The target is an ImmA/IrrE family metallo-endopeptidase, possibly just one domain of it: MPERDLRIDRRMTYGDLRRYADTLDVTVCSDRLPAGVNGVYDEQTKTIVIDRSLRYTQKRCTLVHELVHWSYFDSSCVGLASTKAETRTRRLTARTLVPGKYLDMLGSEYDGEPALIANELNVTVGVLEDYWRLVYSRSD

The starting binder is a 114-residue nanobody (VHH): QVQLVESGGGLVQAEGSLRLSCLVSGDVFSEYPVGWYRQAPGKQREFVARINMRGSTLYADSVRGRFTISKDNSKKTLYLQMGSLQPEDTAVYYCRLISGRGYWGQGTQVTVSS

Here is the predicted structure of the unmutated complex.
Amino acid sequence: MPERDLRIDRRMTYGDLRRYADTLDVTVCSDRLPAGVNGVYDEQTKTIVIDRSLRYTQKRCTLVHELVHWSYFDSSCVGLASTKAETRTRRLTARTLVPGKYLDMLGSEYDGEPALIANELNVTVGVLEDYWRLVYSRSD
Amino acid sequence: QVQLVESGGGLVQAEGSLRLSCLVSGDVFSEYPVGWYRQAPGKQREFVARINMRGSTLYADSVRGRFTISKDNSKKTLYLQMGSLQPEDTAVYYCRLISGRGYWGQGTQVTVSS
Repeated sequence: MPERDLRIDRRMTYGDLRRYADTLDVTVCSDRLPAGVNGVYDEQTKTIVIDRSLRYTQKRCTLVHELVHWSYFDSSCVGLASTKAETRTRRLTARTLVPGKYLDMLGSEYDGEPALIANELNVTVGVLEDYWRLVYSRSD
Repeated sequence: QVQLVESGGGLVQAEGSLRLSCLVSGDVFSEYPVGWYRQAPGKQREFVARINMRGSTLYADSVRGRFTISKDNSKKTLYLQMGSLQPEDTAVYYCRLISGRGYWGQGTQVTVSS
């Protein structure tokens, strides 16, 4: 079975990511999703849906998150396997979008304020927090 | 309300051709990717092909080179030209407007006899 490889540069805009996704075995669309749901991936239909109401930073982070699910053939089934897949996906999303070796400098520059650092990196605060919890803590 | 109506299915001998059409009601046809899926008895529905708003096409490996997807925005119609048909292509073919709600047609039967 062919492996699904992702080549994402952390500086790609949401538009860049949408154009990149056109080259992949997946279909991306925008639509209204239930409250609290930013995006979904469905392996059966190979479809990513991004909530239409999100700001562009949110859309960017969400699309990377769903592409990681696509790259691992993740199903929409629930359970322990779904929890591990989601944790892996959040870790990989954060590793992709956050430049780890510059975080100490950014923390010093912005006096440790998560919102200011996240804004500088064009990521959500959630993605930045995932980096600290899931990526940084493991590389110490 | 979005409705999708497939047509063009039927019985055909192996190596034959069929052209499926899907008429999409509503003003949303050009705003979403549109595509074809199929379901054989006892199997899960599988992706066949789609065309997105930028005109980019994607085909399942099993149909690449044999099937051609196209659309006409002015007629709000999606097409699937199926060539070199084999018995394994036998299925109900579904038209889909690819959105969060997943609008589907009721399907059209394609049967390929050996």

The site combines a helical patch (target R18, R19, D22), strand residues (T27 to D31, T47, V49) and nearby loops that include D25, T45 and R52. Numbering is sequential along each chain, so it won't match standard antibody schemes. All structures and binding effects here are computed, and none has been measured.

At the outset, the binder's CDR2 faces target D22 and D25, while CDR1 and CDR3 cover T27, T47 and D31. Framework residues Y37 and W104 lie against target T45. Each design mutates the parent sequence, meaning the best one so far.

The first design, L58N/G100F, ranks far lower than the start. In the parent, binder L58 in CDR2 rests against target D25, and the backbone of G100 in CDR3 hydrogen-bonds to target D31. The variant has no reliable predicted binding mode, so its new contacts are unknown. Phenylalanine may be too large for a glycine site.

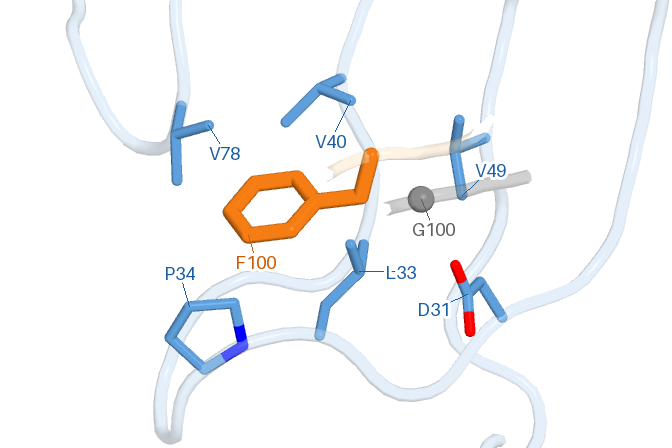
G100F near target D31, L33 and V49, with the old side chain in gray, the new one in orange and target residues in blue. The close-ups each come from a single predicted structure, whose polar contacts are dashed; a bond that most other predictions lack is treated as absent in the text.

Y32H/L58H also underperforms badly in silico, with no dependable pose. Binder Y32 in CDR1 hydrogen-bonds to target D31 and R52, and the shorter histidine may not reach them. The other histidine puts a polar ring where leucine met target D25.

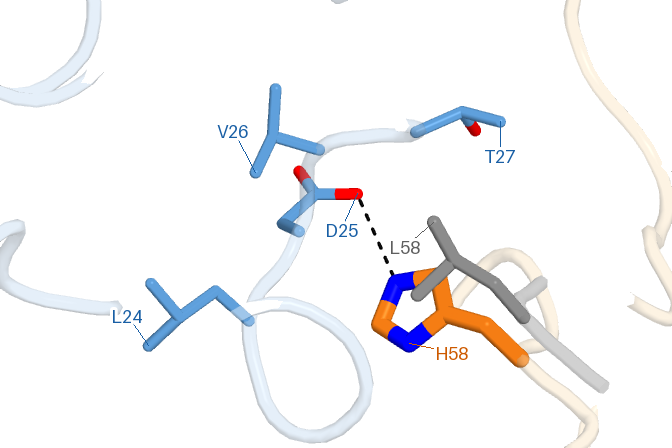
L58H beside target L24, D25, V26 and T27.

R96H/G100A, both in CDR3, is predicted to be beneficial and becomes the parent sequence. Binder R96 touched target T45 and hydrogen-bonded to T47, whereas H96 makes no lasting contact. A100 keeps the backbone hydrogen bond to target D31 and now also packs against it. The added methyl could account for the gain, but neither mutation is tested alone.

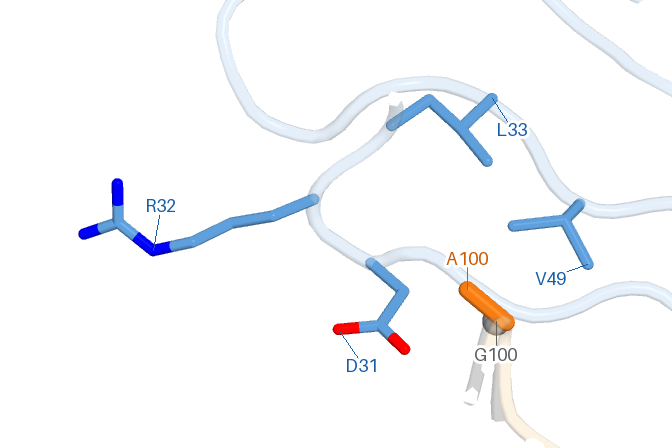
G100A with target D31, R32, L33 and V49.

P33N/A100F ranks far below this new parent and cannot be placed reliably. Binder P33 in CDR1 sits on target T27 and C29, and asparagine trades that compact, rigid ring for a polar amide. Phenylalanine at 100 may again crowd target D31.

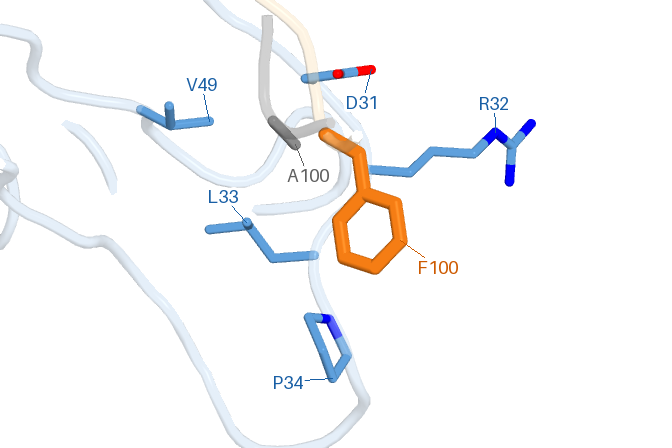
A100F overlaid on the parent's pose, near target D31, L33 and V49.

Y32S/P33I is expected to be a much weaker binder, and its pose is uncertain. Serine is probably too short to replace the tyrosine's bonds to target D31 and R52. Isoleucine stays nonpolar over target T27 and C29, but lacks proline's shape and backbone restraint.

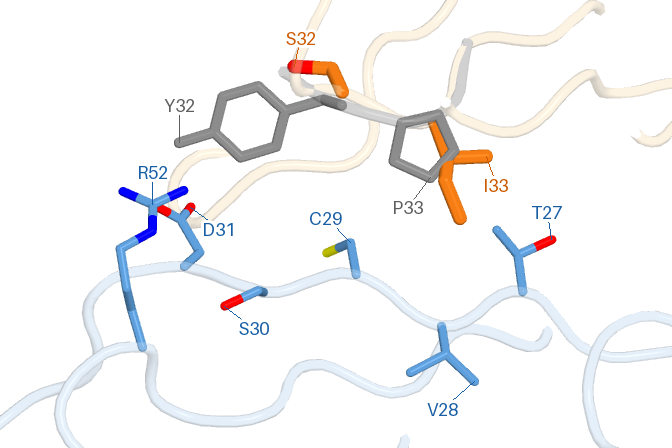
Y32S and P33I overlaid on the parent's pose, with target T27, C29, D31 and R52.

S99R/A100Y is predicted to be strongly deleterious. Binder S99 in CDR3 only grazes target C29, D31 and V49. Arginine might seem a natural partner for D31, yet no credible complex emerges. Two large side chains may overfill the space that serine and alanine occupy.

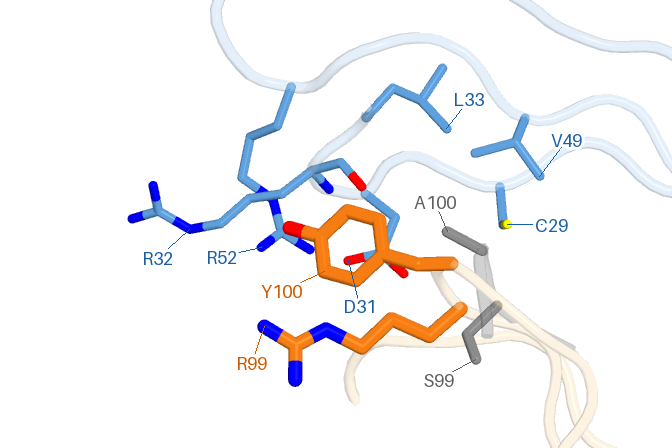
S99R and A100Y superimposed on the parent's pose, near target C29, D31 and V49.

With R50H/R54T in CDR2, the ranking drops steeply and the binding mode is unresolved. Binder R50 hydrogen-bonds to target T27 and lies against it. Binder R54 forms a salt bridge with target D22 and bonds to the R18 backbone. Threonine would ease the like-charge pairing with R18, but it gives up the salt bridge, which may matter more.

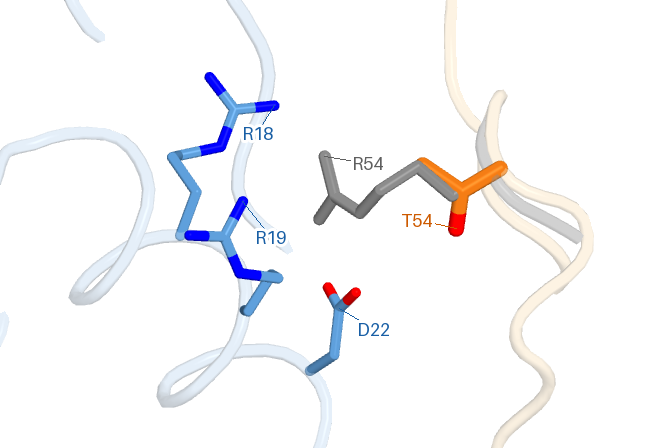
R54T placed on the parent's pose, facing target R18, R19 and D22.

L58P/I98M underperforms by a wide margin, again without a trustworthy pose. Proline could distort the backbone near target D25. Binder I98 in CDR3 covers target T27 and T47, and a flexible methionine may fit those threonines less snugly.

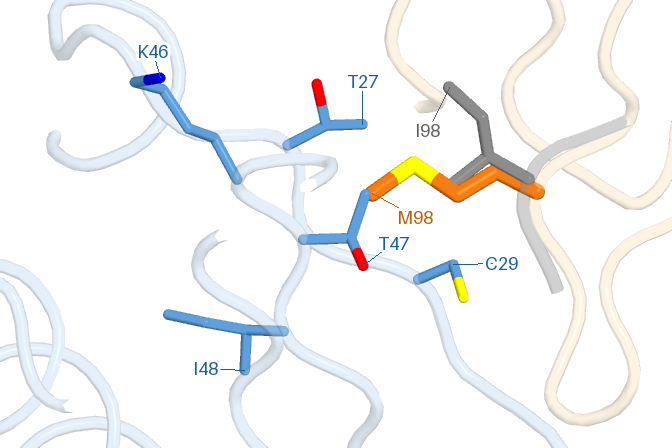
I98M overlaid on the parent's pose, with target T27, C29 and T47.

P33Y/N52R ranks much lower too, with no settled placement. Binder N52 in CDR2 hydrogen-bonds to target D22. Arginine suits that acid in charge, but is much longer and would join the already nearby binder R54. Tyrosine may also be too bulky for proline's spot on target T27 and C29.

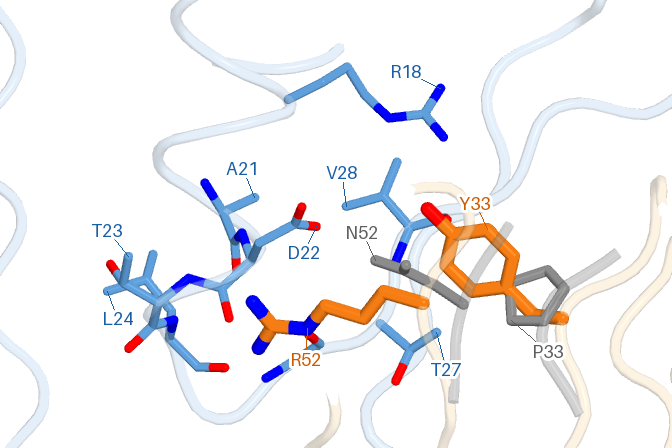
P33Y and N52R superimposed on the parent's pose, near target R18, D22 and T27.

For R50E/R101D, the prediction is far weaker binding and no clear pose. Binder R50 bonds to target T27, while R101 in CDR3 just brushes target D31. Reversing both charges on a binder that faces target D22, D25 and D31 plausibly causes repulsion.

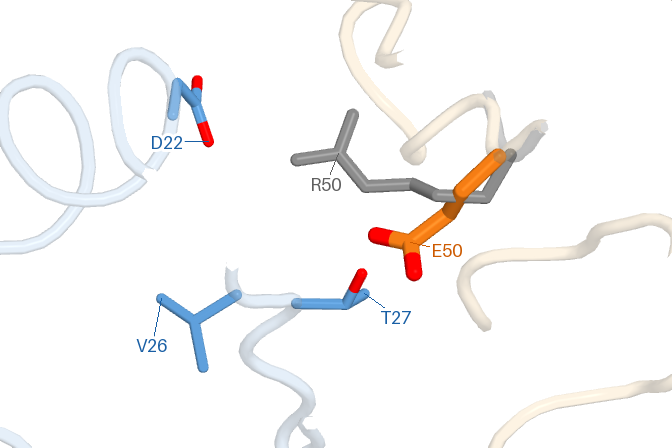
R50E placed on the parent's pose, beside target D22, V26 and T27.

L58I/I98L is predicted to be highly deleterious. It only exchanges isomers at the binder's contacts with target D25 and with T27 and T47, yet the complex no longer models reliably. Branching may matter, but the contacts don't explain so large a drop.

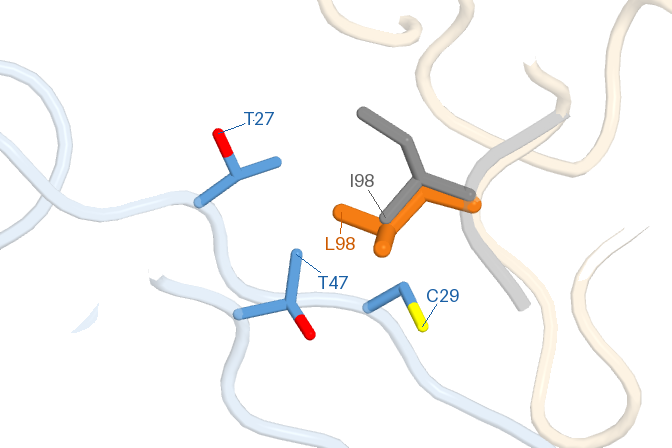
I98L overlaid on the parent's pose, with target T27, C29 and T47.

Y32D/S99K falls far behind the parent in silico, leaving the interface undefined. Aspartate removes the ring that lies on target D31 and brings a like charge near it. Lysine could in principle pair with D31, but may be too long for serine's place.

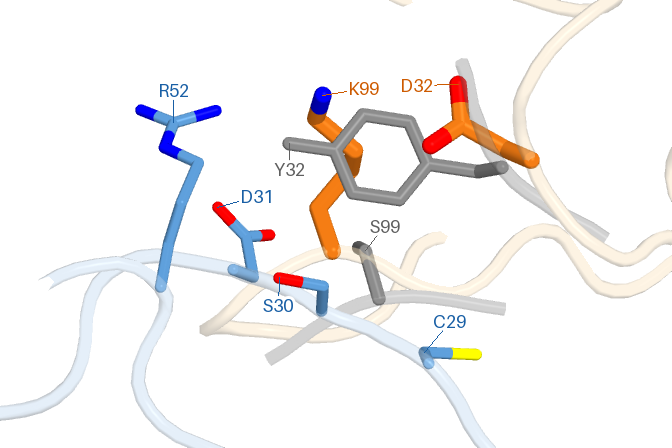
Y32D and S99K near target C29, D31 and R52.

I98Y/R101G is expected to be a much stronger binder and takes over as the parent sequence. Binder Y98 contacts the same target residues as isoleucine did, T27 and T47, and G101 grazes target D31 as arginine did. The contacts alone therefore don't explain the gain. The ring may cover the threonines more fully, or glycine may help CDR3 settle.

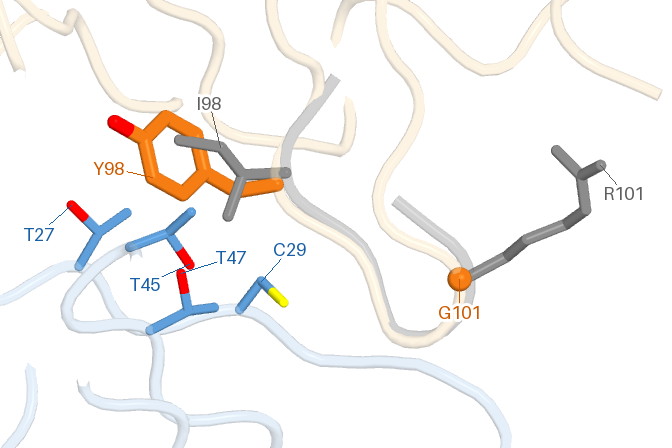
I98Y and R101G with target T27, C29, T45 and T47.

Y98R/S99D ranks far lower than that parent and yields no convincing pose. Arginine replaces the ring on target T27 and T47 with a flexible, charged chain. Aspartate at 99 would sit near target D31, where repulsion is plausible.

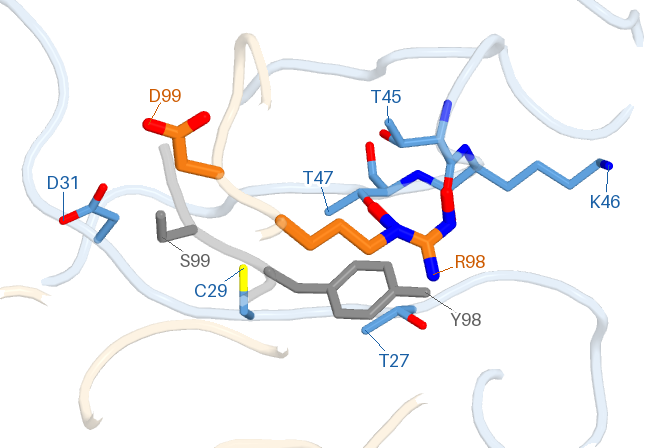
Y98R and S99D near target T27, D31 and T47.

Y32R/L58V heavily underperforms in silico, and its placement is unreliable. Tyrosine's hydroxyl can both donate and accept hydrogen bonds, suiting target D31 and R52 at once, whereas arginine could attract the first but repel the second. Valine shortens the side chain that reaches target D25.

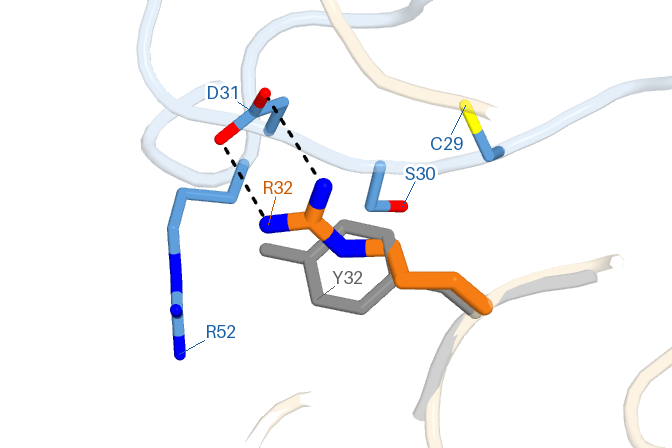
Y32R beside target C29, D31 and R52.

Y98I/A100G restores two starting residues and is predicted to be strongly deleterious, with no dependable pose. It removes the ring over target T27 and T47 and the methyl against target D31. Since H96 and G101 remain, those two seem insufficient on their own, and at least one of Y98 and A100 appears important.

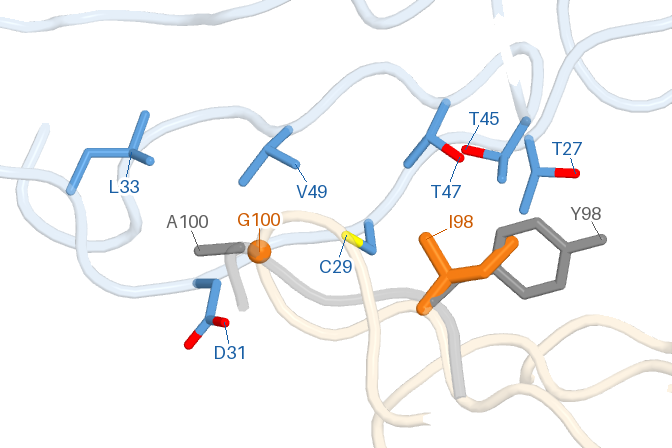
Y98I and A100G overlaid on the parent's pose, with target T27, D31 and T47.

The best design overall carries R96H/I98Y/G100A/R101G. It ranks far higher than the start and has a confidently predicted interface: QVQLVESGGGLVQAEGSLRLSCLVSGDVFSEYPVGWYRQAPGKQREFVARINMRGSTLYADSVRGRFTISKDNSKKTLYLQMGSLQPEDTAVYYCHLYSAGGYWGQGTQVTVSS

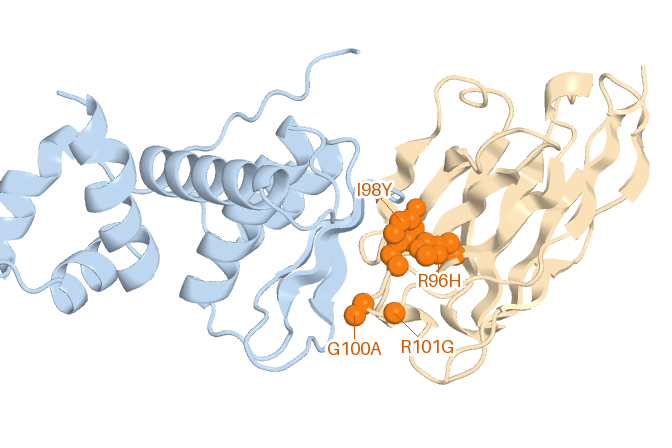
The whole final complex, with the target in pale blue, the binder in pale orange and side chains that differ from the start as orange spheres.

For this target, the predictions favor close packing on the strand surface, with polar contacts around it. That means tyrosine at binder 98 over target T27 and T47, and proline at 33 on target T27 and C29. Around target D31, they favor tyrosine at binder 32, which also bonds to target R52, and small residues along CDR3: S99, A100 and G101.

In CDR2, the favored design keeps R50 bonding to target T27 and the V26 backbone. Binder N52, R54 and S56 meet target D22, with R54 supplying the salt bridge, and L58 rests on target D25. Framework Y37 and W104 cover target T45 but are never varied, while position 96 needs no steady contact.

The predictions argue against bulky residues at binder 99 and 100, new acids near the target's aspartates, and arginine or lysine added merely because an acid is close. Designs replacing Y32, P33 or L58 all rank far lower. Every design changes two positions, however, so these preferences are inferred from pairs and remain uncertain for any single mutation.